Researcher: The target is a KTSC domain-containing protein from Gammaproteobacteria: MANSTHGLTDMCIEIYYESDPIMGVNTSYDLNGKRHYDFFSSLYLFNVWASFEFSNSELIEVTNNNYHQLVEQGKI

The starting binder is a nanobody, numbered sequentially along its chain: QVQLQESGGGLVQPGGSLTLSCAASGYISNNGNIGWFRQAPGKENEGVAAIQIGNGITTYADSVKGRFTISRDNAKDTVYLRMNSLKPEDTAIYYCASRRGFGFRRELYEYWGQGTQVTVSS

Predicted structure:
Amino acid sequence: MANSTHGLTDMCIEIYYESDPIMGVNTSYDLNGKRHYDFFSSLYLFNVWASFEFSNSELIEVTNNNYHQLVEQGKI
Amino acid sequence: QVQLQESGGGLVQPGGSLTLSCAASGYISNNGNIGWFRQAPGKENEGVAAIQIGNGITTYADSVKGRFTISRDNAKDTVYLRMNSLKPEDTAIYYCASRRGFGFRRELYEYWGQGTQVTVSS
Repeated sequence: MANSTHGLTDMCIEIYYESDPIMGVNTSYDLNGKRHYDFFSSLYLFNVWASFEFSNSELIEVTNNNYHQLVEQGKI
Repeated sequence: QVQLQESGGGLVQPGGSLTLSCAASGYISNNGNIGWFRQAPGKENEGVAAIQIGNGITTYADSVKGRFTISRDNAKDTVYLRMNSLKPEDTAIYYCASRRGFGFRRELYEYWGQGTQVTVSS
């Protein structure tokens, strides 16, 4: 193993995010049975964070089209 | 169903302070948020502040940062908006609204109150 910290952050997870031009990027994701929330002032910073911390993650934008389904499925 | 009732609006002089209340009834998810929105005459509805119910994380529009504070009384199911250093530009009908999840996109708020008028005038 080249890096134990990197291995902990390589878990495959779904990261849900909602981007707003004024308020920034709000995220949520489940890790180890606990829901986590993070905030980023821009989409650029969010993408940088996700690529370094969760390189195997799926990034899923919350939009008007998928919001209700995601809530019903307990994903957000 | 969630029902929301705003109170605390009124007339105030520039530089003054006012606290709005949002009383909530019905089920509110721990992963939801309550936000404040405002609509001035001839303007579009805009977000002001929001608080996440389960963890207390708060978010503010840039135009009110440092002047407004959102808070929640967990025992009373009431959310407050403390507005300091009020300006004529803050004149609007203020609405509280609730949604699941935490973002601030107006389209995703499911339940809305009736609104309370805030007027900032000398």

Where does it sit?

Modeller: CDR3 lies across target strand residues E18 and N26 to S28 and reaches helix residue Y67, while CDR2 lies near target M23 and Y37. All structures and binding outcomes here are computed, not measured. Each round modifies the template, the best design so far.

Researcher: What does G103Y do in CDR3? The glycine grazes target E18 and N26.

Modeller: Predicted binding is reduced, and no reliable pose emerges. There may be too little room for a ring.

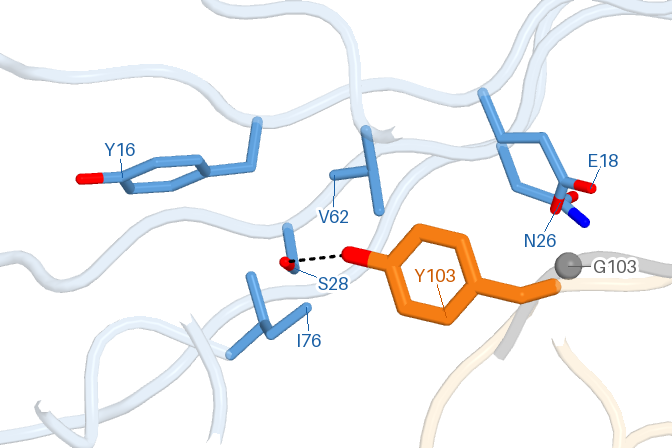
G103Y near target E18 and N26, with the old side chain gray, the new one orange and target residues blue. Dashes in these pictures mark polar contacts in a single prediction; the text goes by what most predictions agree on, which may be fewer bonds.

Researcher: And F104V? This CDR3 phenylalanine rests on target M23, its backbone hydrogen-bonding to E18.

Modeller: Predicted binding is greatly improved, so this becomes the template. Valine keeps both contacts, and binder R105 now lies against target S19 and D20. A smaller, branched side chain probably lets the loop settle better.

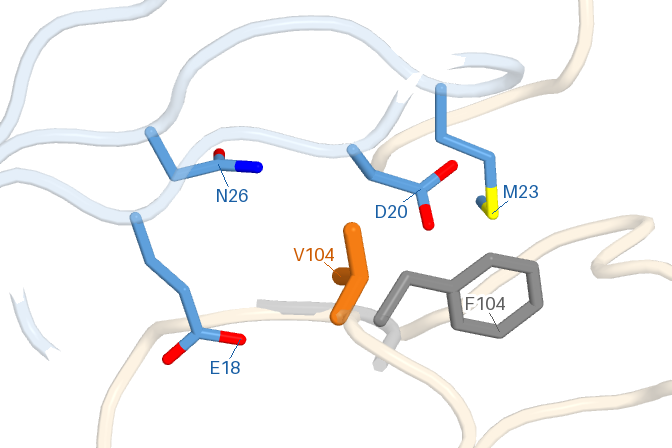
F104V beside target E18 and M23.

Researcher: What about Q52A/L108F? In CDR2, Q52 brushes target Y37; in CDR3, L108 contacts target N64 and Y67.

Modeller: The pair is predicted to be deleterious. F108 additionally reaches target E18, V62 and T63, but A52 makes no lasting contact, and binder F102 loses target Y16 and Y17. Neither swap can be blamed individually.

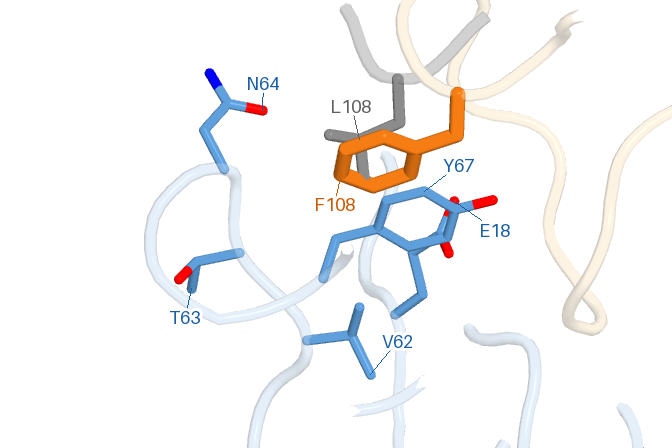
L108F among target E18, V62, T63, N64 and Y67.

Researcher: Next is R105G/L108Y. R105, in CDR3, lies along target E18 to D20, hydrogen-bonding to E18 and S19; L108 meets N64 and Y67.

Modeller: Predicted binding is sharply reduced, with no dependable pose. Glycine could loosen the loop, or tyrosine could crowd it.

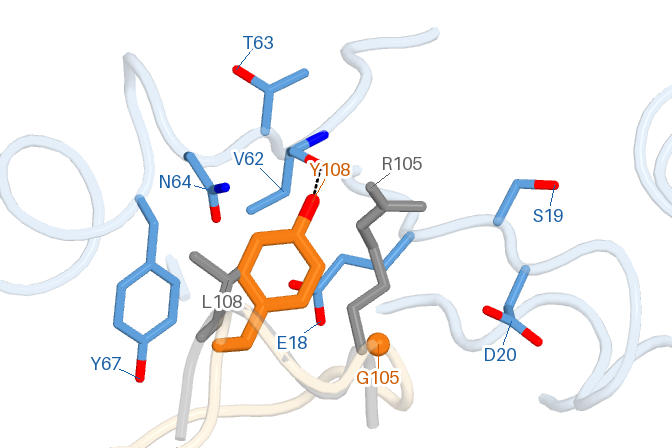
R105G/L108Y near target E18, D20, N64 and Y67.

Researcher: How does I57F/R105K fare? I57, in CDR2, touches target Y37, and R105 has those same contacts.

Modeller: It is predicted to be strongly deleterious. F57 adds target D38, and K105 forms a salt bridge with target E61 but releases S19 and D20. That release may matter, though the swaps are confounded.

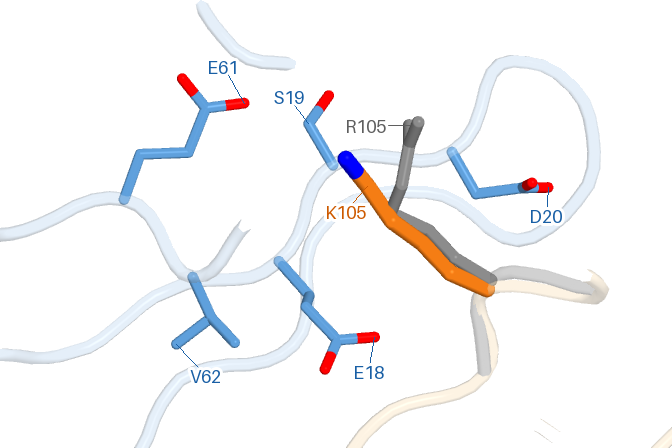
R105K with target E18, S19, D20 and E61.

Researcher: And V104E, where valine contacts target M23 and E18?

Modeller: Predicted binding is much reduced. Glutamate gains a hydrogen bond to target N26, but binder R105 loses S19 and D20, and binder T59 loses M23. A negative charge probably sits poorly near the target's acidic E18 and D20.

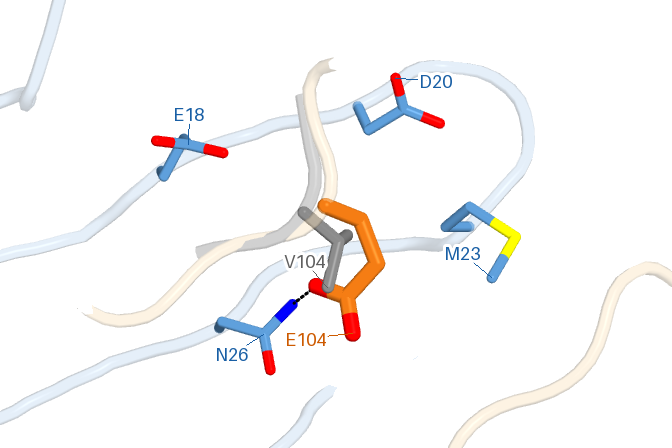
V104E near target E18, D20, M23 and N26.

Researcher: What about R105K alone, at the contact with target E18 to D20?

Modeller: Predicted binding is reduced. Lysine holds only E18. Positive charge alone seems insufficient; arginine's broad, flat tip may cover this stretch better.

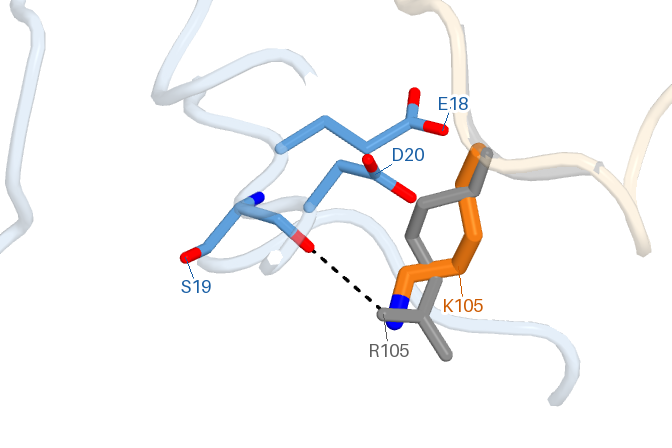
R105K alongside target E18, S19 and D20.

Researcher: Now F102L. This CDR3 ring nestles among target Y16 to E18, N26 to S28, Y37, V62 and I76.

Modeller: The swap is predicted to be highly deleterious, leaving the pose uncertain. Leucine is also hydrophobic, but probably cannot fill this pocket as a ring does.

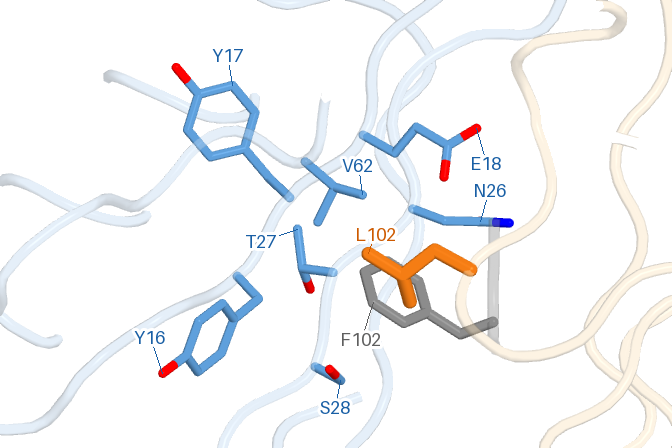
F102L amid target Y16, Y17, E18, N26, S28 and V62.

Researcher: What does N55Q do in CDR2? The asparagine hardly reaches target Y37.

Modeller: Predicted binding is reduced. Glutamine hydrogen-bonds to the target's R35 backbone, and both it and binder Q52 engage Y37. However, binder N31 loses its bond to target I76, and F102 loses Y16 and Y17. Those losses may outweigh the gains.

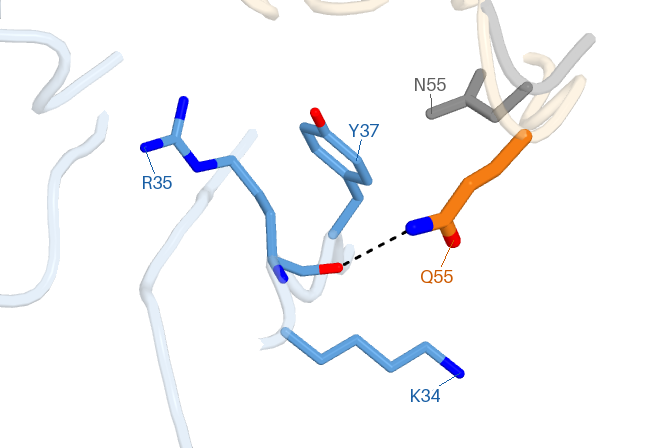
N55Q beside target R35 and Y37.

Researcher: And I57F/L108F? I57 touches target Y37, while L108 touches N64 and Y67.

Modeller: This is predicted to be neutral, so the template stays. F57 spreads onto target D38 and F39, and F108 onto E18, V62 and T63, while binder N31 loses its bond to I76. Wider contact need not bring an advantage.

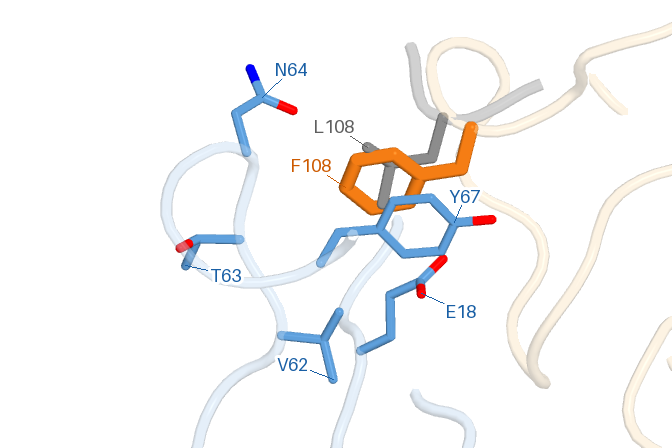
L108F with target E18, V62, T63, N64 and Y67.

Researcher: What about Q52L, at that light contact with target Y37?

Modeller: Predicted binding is essentially unchanged, and Q52 stays. Leucine leans against Y37, and binder R105 gains a bond to the target's V62 backbone. Position 52 seems tolerant of a mid-sized hydrophobic residue.

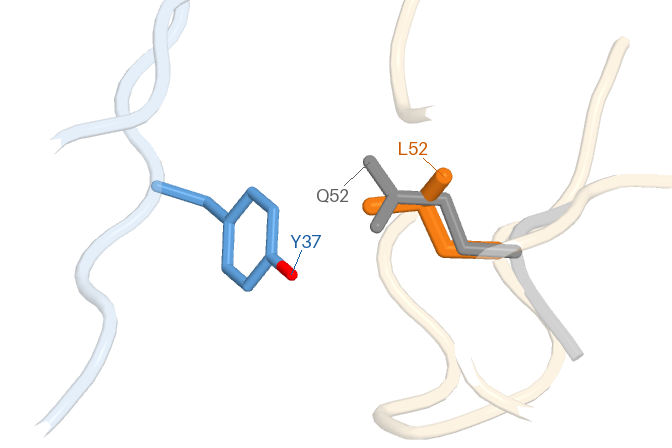
Q52L next to target Y37.

Researcher: Then N55Q/I57F? N55 skims target Y37, and I57 rests against it.

Modeller: Predicted binding is improved, making this the template. Q55 bonds to the target's R35 backbone, F57 covers Y37 to F39, and Q52 hydrogen-bonds to Y37. Binder R100 also gains a bond to target H68. The losses seen with N55Q alone recur, so adding F57 appears to tip the balance, perhaps by completing the packing around Y37.

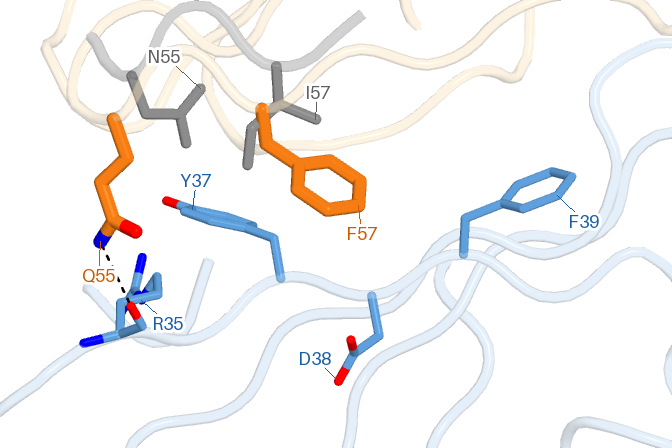
N55Q/I57F along target R35, Y37, D38 and F39.

Researcher: What does F57N do to that ring lying across target Y37 to F39?

Modeller: Predicted binding is severely reduced, and no convincing pose remains. A short polar side chain presumably cannot cover this aromatic patch.

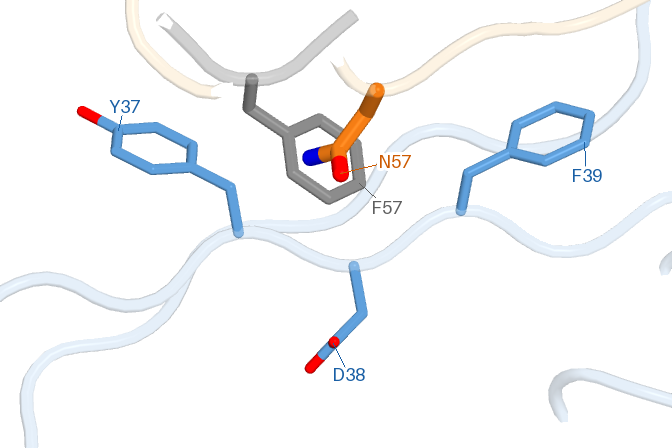
F57N near target Y37, D38 and F39.

Researcher: And Q52F/V104F? Q52 hydrogen-bonds to target Y37; V104 contacts M23 and N26 and bonds to E18 through its backbone.

Modeller: The combination is predicted to be very deleterious. F52 touches Y37 without the hydrogen bond, and F104 keeps only M23. Binder Q55 loses its R35 bond, and F57 loses D38 and F39. Bulk may displace both loops, consistent with the earlier preference for V104.

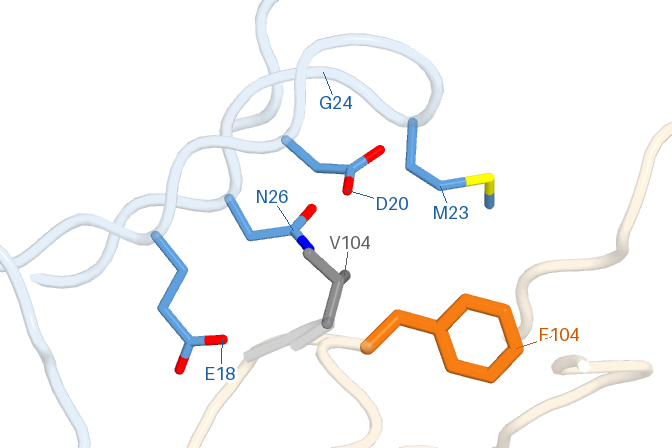
V104F near target E18, M23 and N26.

Researcher: How about R100Q in CDR3? Arginine touches target V71 and hydrogen-bonds to H68, while its backbone bonds to Y67.

Modeller: This is predicted to be beneficial and becomes the template. Glutamine keeps only the Y67 bond, but binder G101 adds another backbone bond to Y67, and binder N31 settles against target I76. The shorter side chain may let the loop approach the helix more closely.

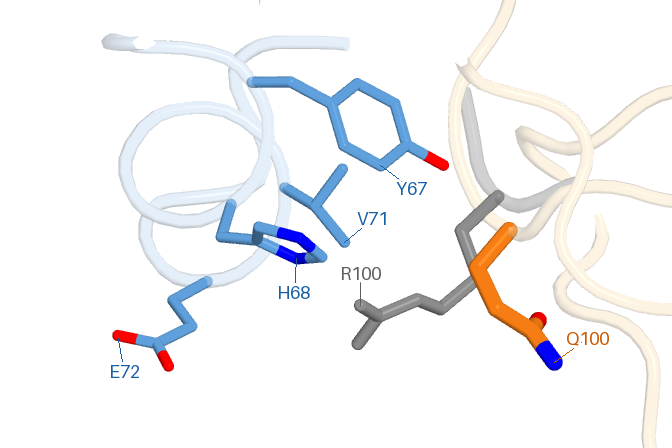
R100Q beside target Y67, H68 and V71.

Researcher: And E110S? This CDR3 glutamate lies against target Y67 and hydrogen-bonds to it.

Modeller: Predicted binding is reduced. Serine makes no persistent contact, probably being too short. Q100 picks up target V71, but the new G101 and N31 contacts disappear.

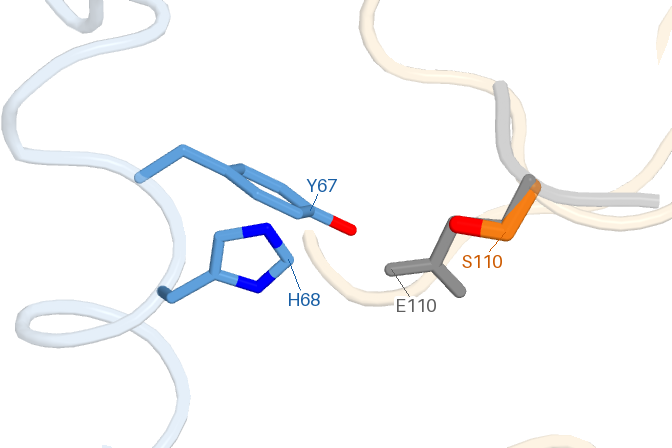
E110S near target Y67 and H68.

Researcher: Which design is best overall?

Modeller: N55Q/I57F/R100Q/F104V, with predicted binding greatly improved over the start and a confidently modelled interface: QVQLQESGGGLVQPGGSLTLSCAASGYISNNGNIGWFRQAPGKENEGVAAIQIGQGFTTYADSVKGRFTISRDNAKDTVYLRMNSLKPEDTAIYYCASRQGFGVRRELYEYWGQGTQVTVSS

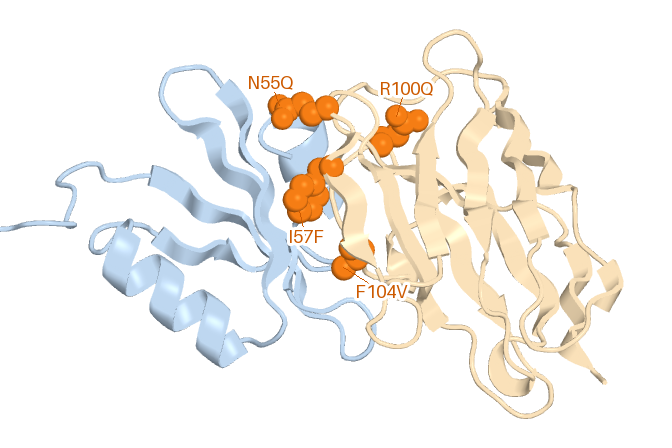
The final complex, with the target pale blue, the binder pale orange and side chains differing from the start as orange spheres.

Researcher: What does this target want from a binder?

Modeller: In CDR3, the predictions favor an aromatic F102 against target N26 to S28 and Y37, with glycine at 103 and a compact, hydrophobic V104 on target M23. Target E18 takes backbone bonds from binder 104 and 105, plus a salt bridge from R99. Arginine is preferred at 105, where it finally pairs with target E61. Around target Y67, they favor Q100 and G101 for backbone bonds, L108 for packing and E110 for its reach. In CDR2, they favor an aromatic F57 over target Y37 to F39, together with the hydrogen-bonding Q55 and Q52.

They argue against rings at 103 or 104, negative charge at 104, lysine at 105, shorter side chains at 57, 102 or 110, and Q55 without F57.